A protein surface that mixes exposed hydrocarbon with charged groups poses a double problem: a binder must cover the greasy parts while giving nearby charges a partner or access to water. This site, on a TIR domain-containing protein from Priestia, was such a surface. Its effects on any binder described here, and the structures behind them, were computed and have not been tested by experiment.

Target sequence: MSDVCILYNGSSHNYQQIASVKDELEACLTSKGVHAEAISYHDVHALKQEAQKEVKAFISKMNQAKSIVVLLSGVNETYVESFERLTKILPEDLLYKKILLPILIGENVNSLLKAKYDLKLLASFLGRPYWLSSLFLLHEYVSFTGINNANAKSRLKEAVDELIYKGNLSLQTFIK

Starting minibinder, 64 residues: QDEDEDEFIEDIYELISIFMDMMSDPGSDPDDVEDFFLELAELASGANSDDAVAAFIELARRIR

Co-folded model of the target and the binder:
Amino acid sequence: MSDVCILYNGSSHNYQQIASVKDELEACLTSKGVHAEAISYHDVHALKQEAQKEVKAFISKMNQAKSIVVLLSGVNETYVESFERLTKILPEDLLYKKILLPILIGENVNSLLKAKYDLKLLASFLGRPYWLSSLFLLHEYVSFTGINNANAKSRLKEAVDELIYKGNLSLQTFIK
Amino acid sequence: QDEDEDEFIEDIYELISIFMDMMSDPGSDPDDVEDFFLELAELASGANSDDAVAAFIELARRIR
């Protein structure tokens, strides 16, 4: 059973940076005693035609988690059609009462906000979670070896601390 | 509603934090720093929010 589920796009043409942030996020959570499971939403979406059990497993993992981290890049990436198709196979209450942390990678203001807008669109079909403050990461500060800006690393640690704190508060439906 | 405006203001502060990171990083490309600032200015000027404008004015004072 995982308290945190990390959603990312494993087929993104920005995958190296996404994977780098995902790895650093997992290391941060592990250092704080939190088990997280990273799941690519693309693998589930791509399999809807052939294997329904992967969709069921995805839903089961999301339902078990109290907190969801969504990791997206707005750099030359568009999610709208993929998200619209995904919402047709997912329960409309999938994100209900979940704590949601957006971690968004972009090269400028517009690409960071675009990634958030795409995520808000997806969430509008899935039960509206409790939104934590977004973590925005500049593309230039993320390499295939990790986040290479000290302040950005610090903000990731702060975002993880808030995620853990709010997750603990929600145990008695305090957030509902 | 006011909750949507509060979220927008939080996004503005996070973007300001990123700009301050760029300003403090000697490796930053000055053109990228300027472009980021101009995008923030456009965002704040288009917002119908006194808090968003105040946040941007605070930023402008700090970069002088």
């Amino acid at each position: 059973m995982s308290d945190v589920c990390i959603l990312y796009n494993g087929s993104s043409h920005n995958y190296q940076q996404i994977a780098s942030v995902k790895d650093e996020l997992e290391a941060c959570l592990t250092s704080k005693g939190v088990h997280a499971e990273a799941i690519s939403y693309h693998d589930v979406h791509a399999l809807k035609q052939e294997a329904q059990k992967e969709v069921k497993a995805f839903i089961s993992k999301m339902n078990q988690a109290k907190s969801i981290v969504v990791l997206l890049s707005g750099v030359n990436e568009t999610y709208v059609e993929s998200f619209e198709r995904l919402t047709k196979i997912l329960p409309e209450d999938l994100l209900y009462k979940k704590i949601l942390l957006p971690i968004l990678i972009g090269e400028n203001v517009n690409s960071l906000l675009k990634a958030k807008y795409d995520l808000k669109l997806l969430a509008s079909f899935l039960g509206r979670p409790y939104w934590l403050s977004s973590l925005f990461l500049l593309h230039e500060y993320v390499s295939f070896t990790g986040i290479n800006n000290a302040n950005a690393k610090s903000r990731l640690k702060e975002a993880v601390d808030e995620l853990i704190y709010k997750g603990n508060l929600s145990l008695q439906t305090f957030i509902k | 509603q006011d909750e949507d405006e509060d979220e927008f203001i939080e996004d503005i502060y996070e973007l300001i934090s990123i700009f301050m990171d760029m300003m403090s990083d000697p490796g930053s490309d000055p053109d990228d720093v300027e472009d980021f600032f101009l995008e923030l200015a456009e965002l704040a000027s288009g917002a119908n929010s006194d808090d968003a404008v105040a946040a941007f004015i605070e930023l402008a004072r700090r970069i002088r």

Below, residues numbered above 100 belong to the target, and the rest to the binder. The binder's first helix lay across target Phe136 and Leu138, with acidic side chains reaching Lys116, Lys120 and Arg155. Its second helix covered Val109 and Leu113. Each candidate was made from, and compared with, the best design so far, called the reference, which was initially the starting design.

Candidate 1 changed isoleucine 18 and aspartate 25 to phenylalanine, and came out far behind in the prediction. Ile18 had rested against target Phe136 and Leu138, while Asp25, in a loop, hydrogen-bonded to Tyr141. No reliable complex emerged, so crowding at 18 and loss of that bond were only possible explanations.

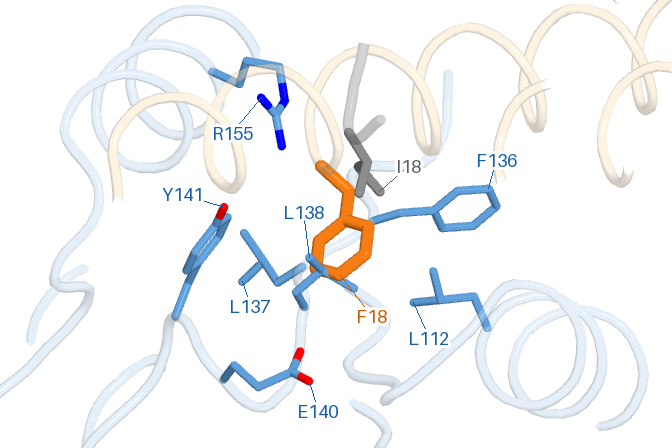
Isoleucine 18 to phenylalanine, overlaid on the reference pose near Phe136 and Leu138, with the old side chain gray, the new one orange and target residues blue. Each close-up shows one of several predicted models, with close polar atoms joined by dashes; the description keeps to bonds found in a majority of the models.

Candidate 2, with leucine 15 to glutamate and glutamate 39 to proline, was a much poorer predicted binder. Its placement was uncertain, but both mutations invited trouble. One put charge where leucine had covered target Phe136. The other put a helix breaker in the second helix, where glutamate had hydrogen-bonded to Asn110 and the Val109 backbone.

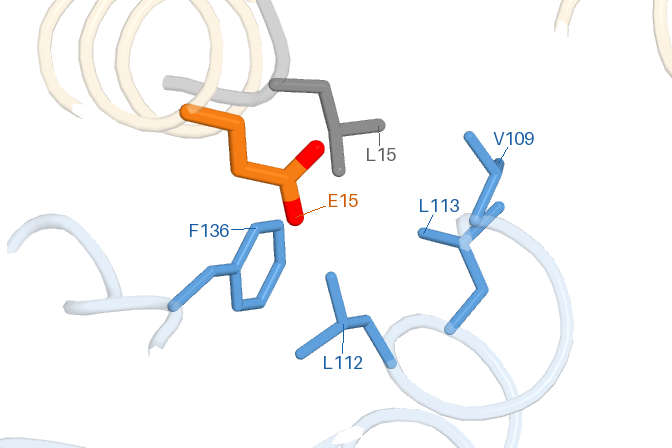
Leucine 15 to glutamate, overlaid on the reference pose beside Leu112, Leu113 and Phe136.

Candidate 3 combined aspartate 11 to glycine with aspartate 21 to glutamate. The predicted effect was strongly negative, with no dependable pose. Glycine could not keep Asp11's salt bridge to target Lys116 and may have loosened the helix. Glutamate retained the charge that had paired with Arg155, but at greater reach.

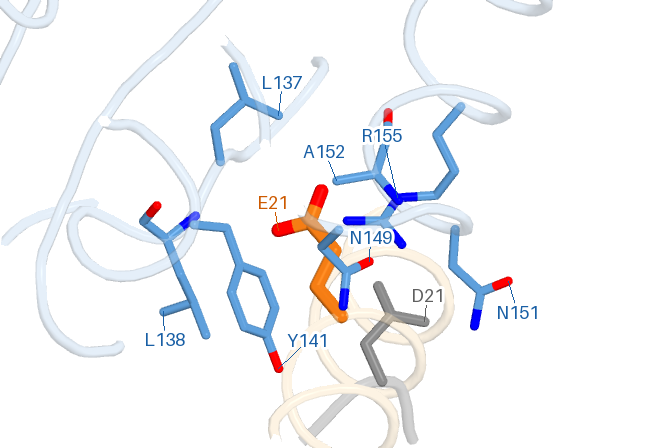
Aspartate 21 to glutamate, overlaid on the reference pose near Asn151 and Arg155.

In candidate 4, glutamate 14 to valine and leucine 40 to arginine were expected to reduce affinity sharply. Glu14 had bonded to target Arg155 and the Phe136 backbone, and Leu40 had touched Val109. The new arrangement was unresolved, though arginine seemed an awkward partner for that nonpolar side chain.

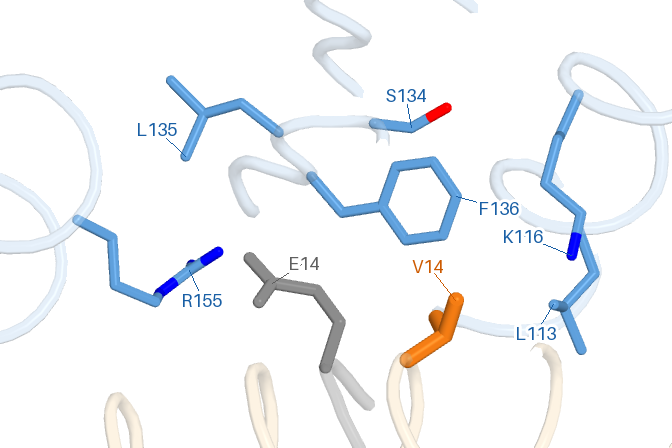
Glutamate 14 to valine, with Phe136 and Arg155 nearby.

Candidate 5 carried glutamate 10 to aspartate and aspartate 11 to leucine, and was far inferior by the score. Shortening residue 10 may have broken its hydrogen bond to target Ser133, while leucine could not pair with Lys116. Without a trustworthy structure, these remained inferences.

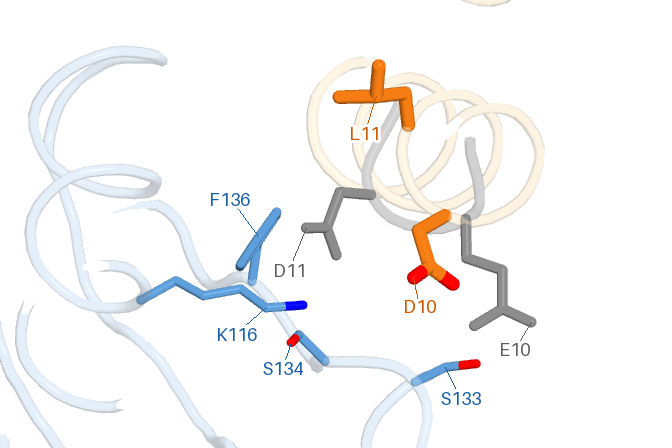
Aspartate 11 to leucine and glutamate 10 to aspartate, overlaid on the reference pose near Lys116 and Ser133.

With glutamate 14 to phenylalanine and glutamate 39 to lysine, candidate 6 fell well behind in the prediction and found no convincing pose. A bulky ring replaced the partner of target Arg155, and a positive charge replaced the hydrogen-bond acceptor beside Val109 and Asn110. Either could have been responsible.

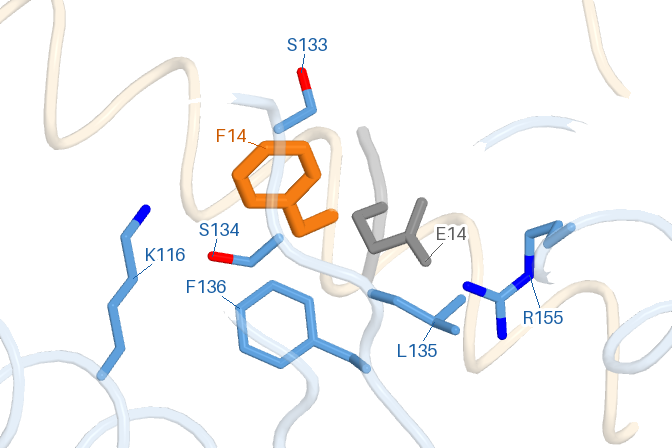
Glutamate 14 to phenylalanine, near Ser134, Phe136 and Arg155.

Candidate 7 changed glutamate 7 to valine, leucine 15 to arginine, aspartate 25 to asparagine and glutamate 39 to tyrosine. Predicted binding was much poorer, and the complex was ill defined. Among several possible causes, Glu7's salt bridges to target Lys116 and Lys120 were forfeited, and charge again replaced the leucine beside Phe136.

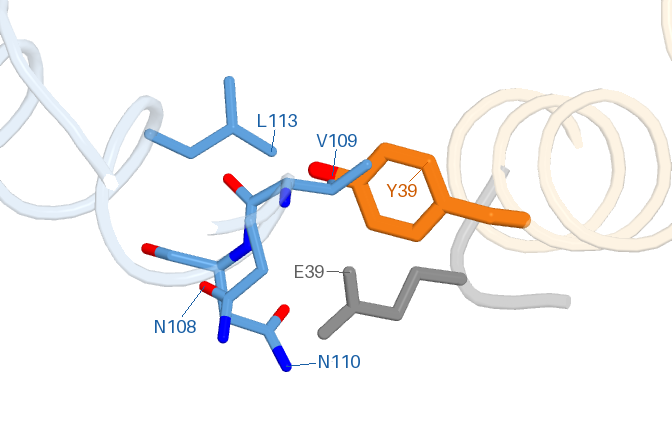
Glutamate 39 to tyrosine, overlaid on the reference pose near Asn108, Val109 and Asn110.

Candidate 8, with isoleucine 18 to valine and glutamate 39 to glutamine, came out ahead in the prediction and became the reference. The smaller valine still met target Phe136 and Leu138. Glutamine kept the hydrogen bond to the Val109 backbone but lost the one to Asn110. Elsewhere, Leu15 reached Leu112, and Asp21 gained contact with Tyr141 while losing its hydrogen bond to Asn151. The helices may have settled more snugly, though neither mutation could be credited alone.

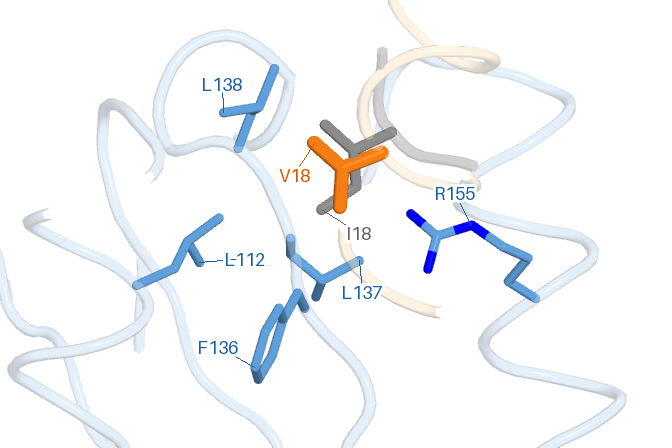
Isoleucine 18 to valine, beside Phe136 and Leu138.

Candidate 9 introduced glutamate 10 to glutamine, aspartate 32 to lysine, leucine 43 to valine and arginine 64 to glutamine, a set expected to enhance affinity. Asp32 had faced the like charge of target Glu140, and lysine turned that repulsion into a salt bridge, a plausible but unisolated source of the gain. Val43 still covered Leu113, which Leu15 now touched too. Gln10 only grazed Ser133, and residue 64 stayed clear of the target. All four mutations entered the reference.

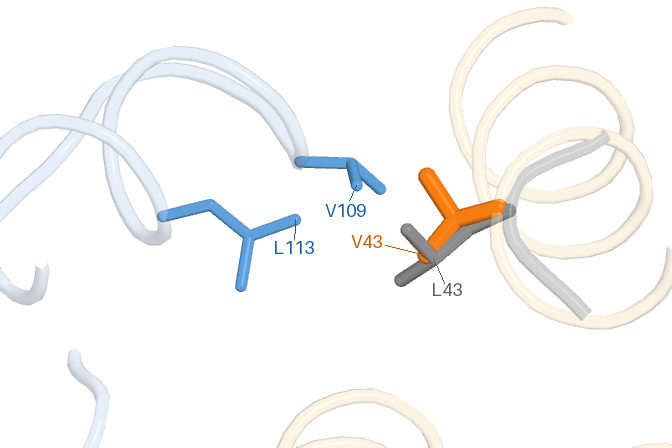
Leucine 43 to valine, near Val109 and Leu113.

For candidate 10, glutamine 1 to glycine and valine 53 to threonine left the prediction essentially unchanged. Neither the terminal residue nor the third-helix position engaged the target steadily, before or after, and the reference stood.

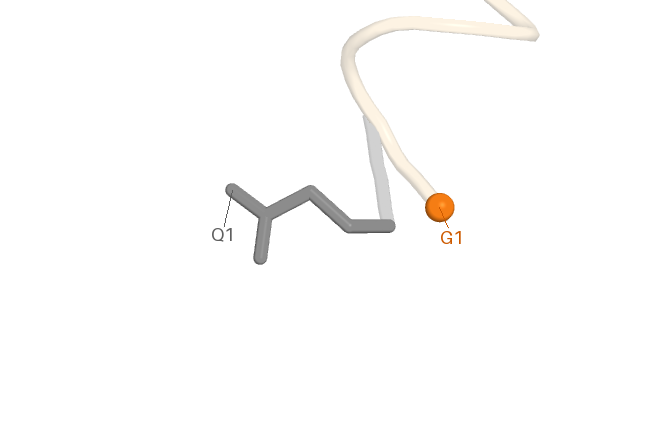
Glutamine 1 to glycine, with no target residue close enough to draw.

Candidate 11 changed glutamate 7 to leucine, glutamine 10 to methionine, leucine 15 to valine and aspartate 21 to glutamine, with a large negative predicted effect. Leu7 lost the salt bridges to target Lys116 and Lys120, Met10 made only glancing contact, and the shorter Val15 no longer reached Leu112 or Phe136. Gln21 traded the Arg155 salt bridge for hydrogen bonds to the backbone of Phe136 and Leu138. Those bonds, and a new pairing of Glu14 with Lys116, apparently did not compensate.

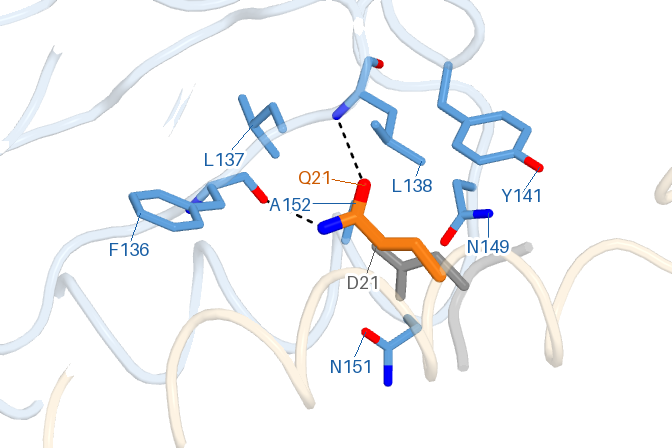
Aspartate 21 to glutamine, among Phe136, Leu138, Tyr141 and Asn149.

Candidate 12, with aspartate 21 to isoleucine and alanine 41 to glycine, was a better predicted binder and replaced the reference. Residue 21 gave up its bonds to target Arg155 and Asn149, and instead lay against Tyr141 and Asn151. Hydrocarbon may have suited the tyrosine ring better than a partly buried charge had. Residue 41 made no lasting contact, although an indirect contribution was possible. Phe36 gained contact with Leu112, while Glu14 lost its hydrogen bond to the Phe136 backbone.

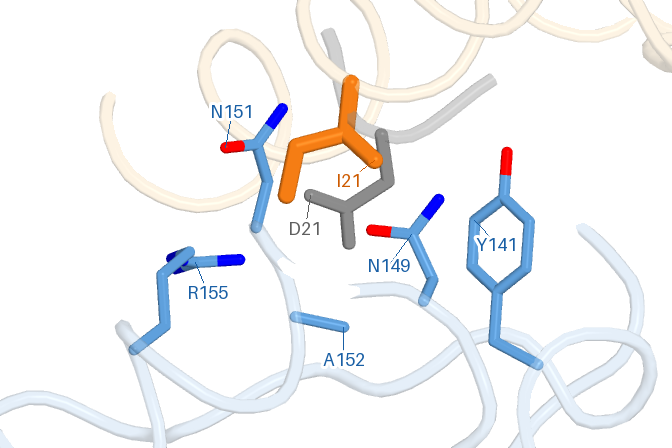
Aspartate 21 to isoleucine, near Tyr141, Asn151 and Arg155.

Candidate 13 brought aspartate 4 to glutamate, glutamate 14 to glycine, serine 17 to alanine and isoleucine 21 to glutamate, and was inferior by the score. Glycine dropped the salt bridge to target Arg155. Glu21 supplied another and Ala17 leaned on that arginine, while residue 4 stayed out of contact. However, residue 21 left Tyr141, Phe36 left Leu112, and Gln39 lost its bond to the Val109 backbone, losses that may have outweighed the gains.

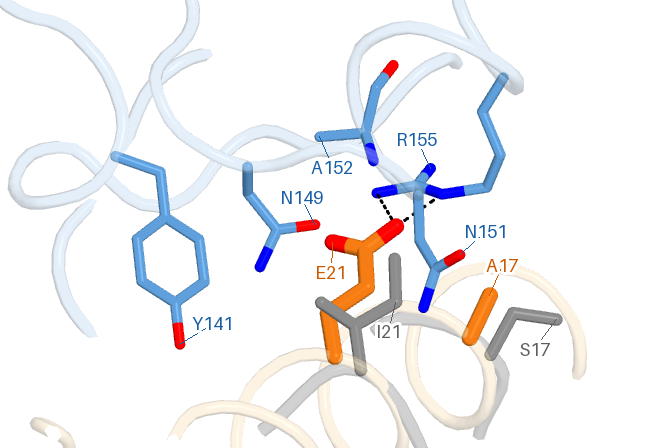
Isoleucine 21 to glutamate and serine 17 to alanine, near Tyr141, Ala152 and Arg155.

Candidate 14 combined glutamate 14 to glycine, serine 24 to aspartate, valine 33 to leucine and isoleucine 57 to asparagine. It came out about level in the prediction and was not adopted. Asp24 preserved serine's hydrogen bond to target Asn151, and residues 33 and 57 remained outside the interface. Gly14 merely brushed Phe136 and Arg155, suggesting that Glu14's salt bridge was dispensable here, unless another mutation offset its loss.

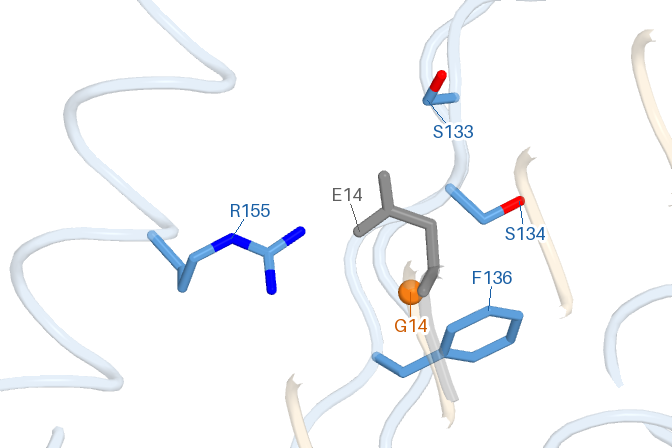
Glutamate 14 to glycine, near Ser133, Phe136 and Arg155.

In candidate 15, aspartate 35 to glutamate and alanine 47 to leucine were expected to reduce affinity. Neither second-helix position held a contact with the target, and Asp11 even gained packing against Lys116, so the contacts did not explain the decline.

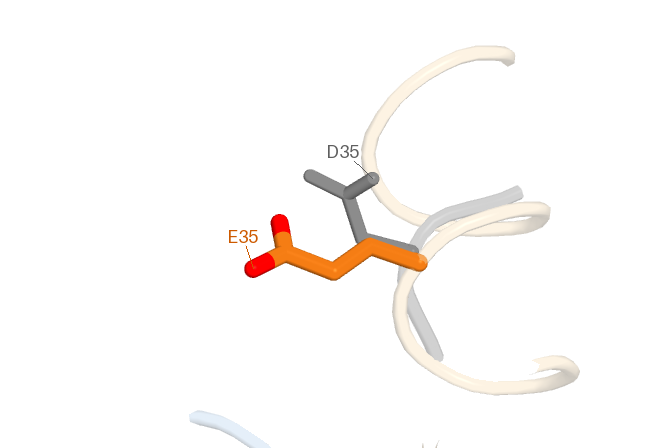
Aspartate 35 to glutamate, with no target residue within drawing range.

Candidate 16 paired isoleucine 16 to leucine with aspartate 35 to glutamate, and finished behind in the prediction. Again, neither position engaged the target. Glu35 was shared with the previous candidate, which made it a suspect, but it was never tested alone.

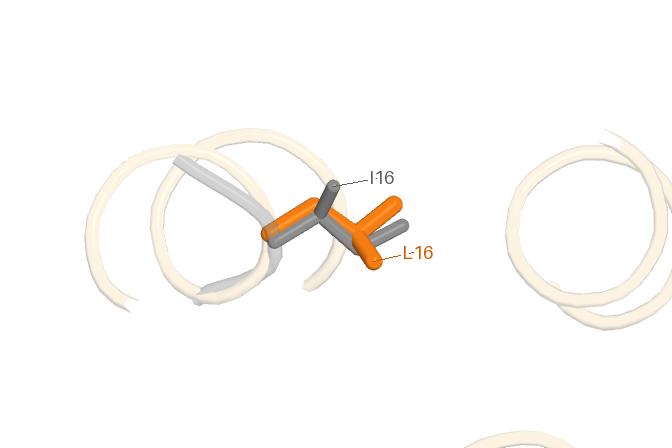
Isoleucine 16 to leucine, with no target residue near enough to show.

Candidate 17 changed aspartate 11 to alanine, glutamate 14 to glutamine, leucine 15 to isoleucine and serine 17 to glutamine. The predicted effect was severely negative, and no pose could be trusted. The partners of target Lys116 and Arg155 were neutralized, and branching at 15 may have spoiled the fit against Leu112, Leu113 and Phe136. Ser17 had had little contact to lose.

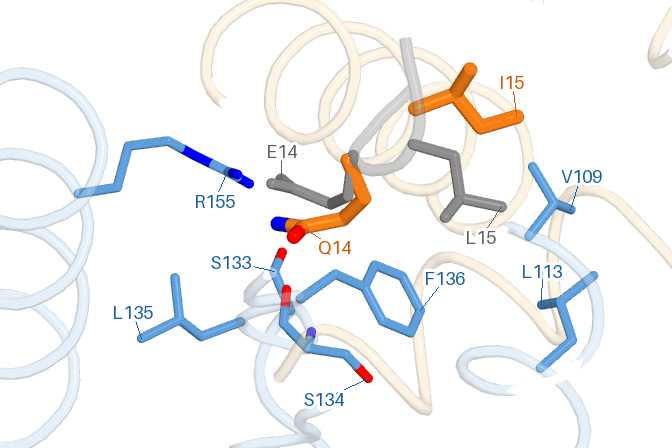
Leucine 15 to isoleucine and glutamate 14 to glutamine, overlaid on the reference pose near Leu113, Phe136 and Arg155.

Candidate 18, with valine 18 to tryptophan, serine 28 to alanine, lysine 32 to alanine and phenylalanine 36 to lysine, was a far poorer predicted binder, lacking a settled pose. Ser28 had only skimmed target Tyr141, but the other mutations removed the Glu140 salt bridge, added bulk against Phe136 and Leu138, and put charge where Phe36 had covered Val109, Leu112 and Leu138.

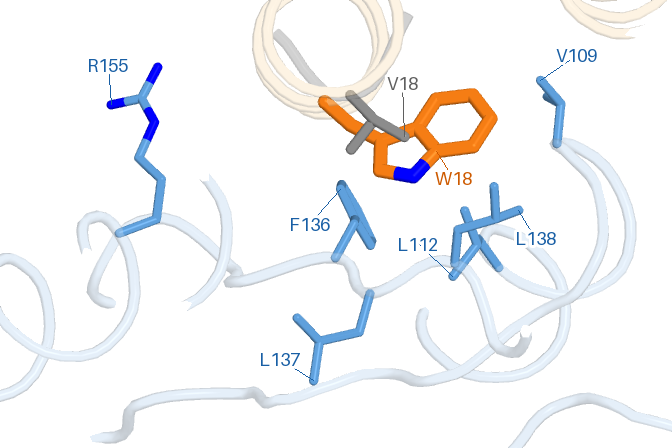
Valine 18 to tryptophan, near Leu112, Phe136 and Leu138.

The best design overall was candidate 12, which came out far ahead of the start in the prediction, with a confidently modelled interface. It carried Gln10, Val18, Ile21, Lys32, Gln39, Gly41, Val43 and Gln64.

Final sequence: QDEDEDEFIQDIYELISVFMIMMSDPGSDPDKVEDFFLQLGEVASGANSDDAVAAFIELARRIQ

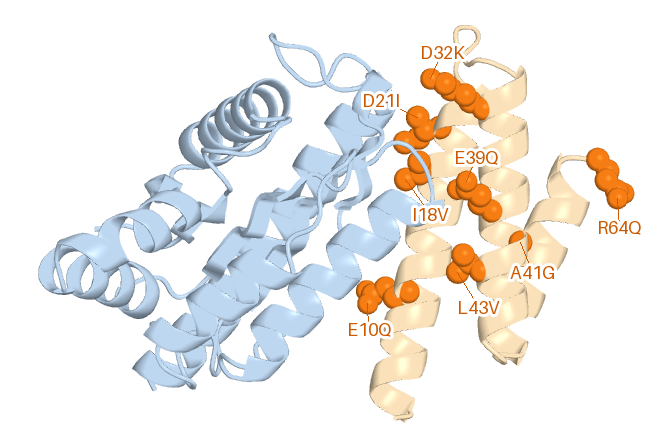
The final complex, with the target pale blue, the binder pale orange and side chains that differ from the start as orange spheres.

The predictions favored a closely fitted nonpolar center. Binder Leu15, Val18, Met22, Phe36 and Val43 together covered target Val109, Leu112, Leu113, Phe136 and Leu138, with Ile21 extending the cover to Tyr141. Around it, they favored acids at 7 and 11 for the target's lysines, a positive charge at 32 for Glu140, and hydrogen-bonding side chains at 24, 25 and 39 for Asn151, Tyr141 and the Val109 backbone. An acid facing Arg155 seemed less necessary.

Designs fared poorly in the predictions when they carried aromatic bulk at 18, charge at 15, 36 or 40, proline at 39, or no acid at 7 or 11. Because mutations always came in groups, these were patterns across candidates, and no single residue's contribution was established.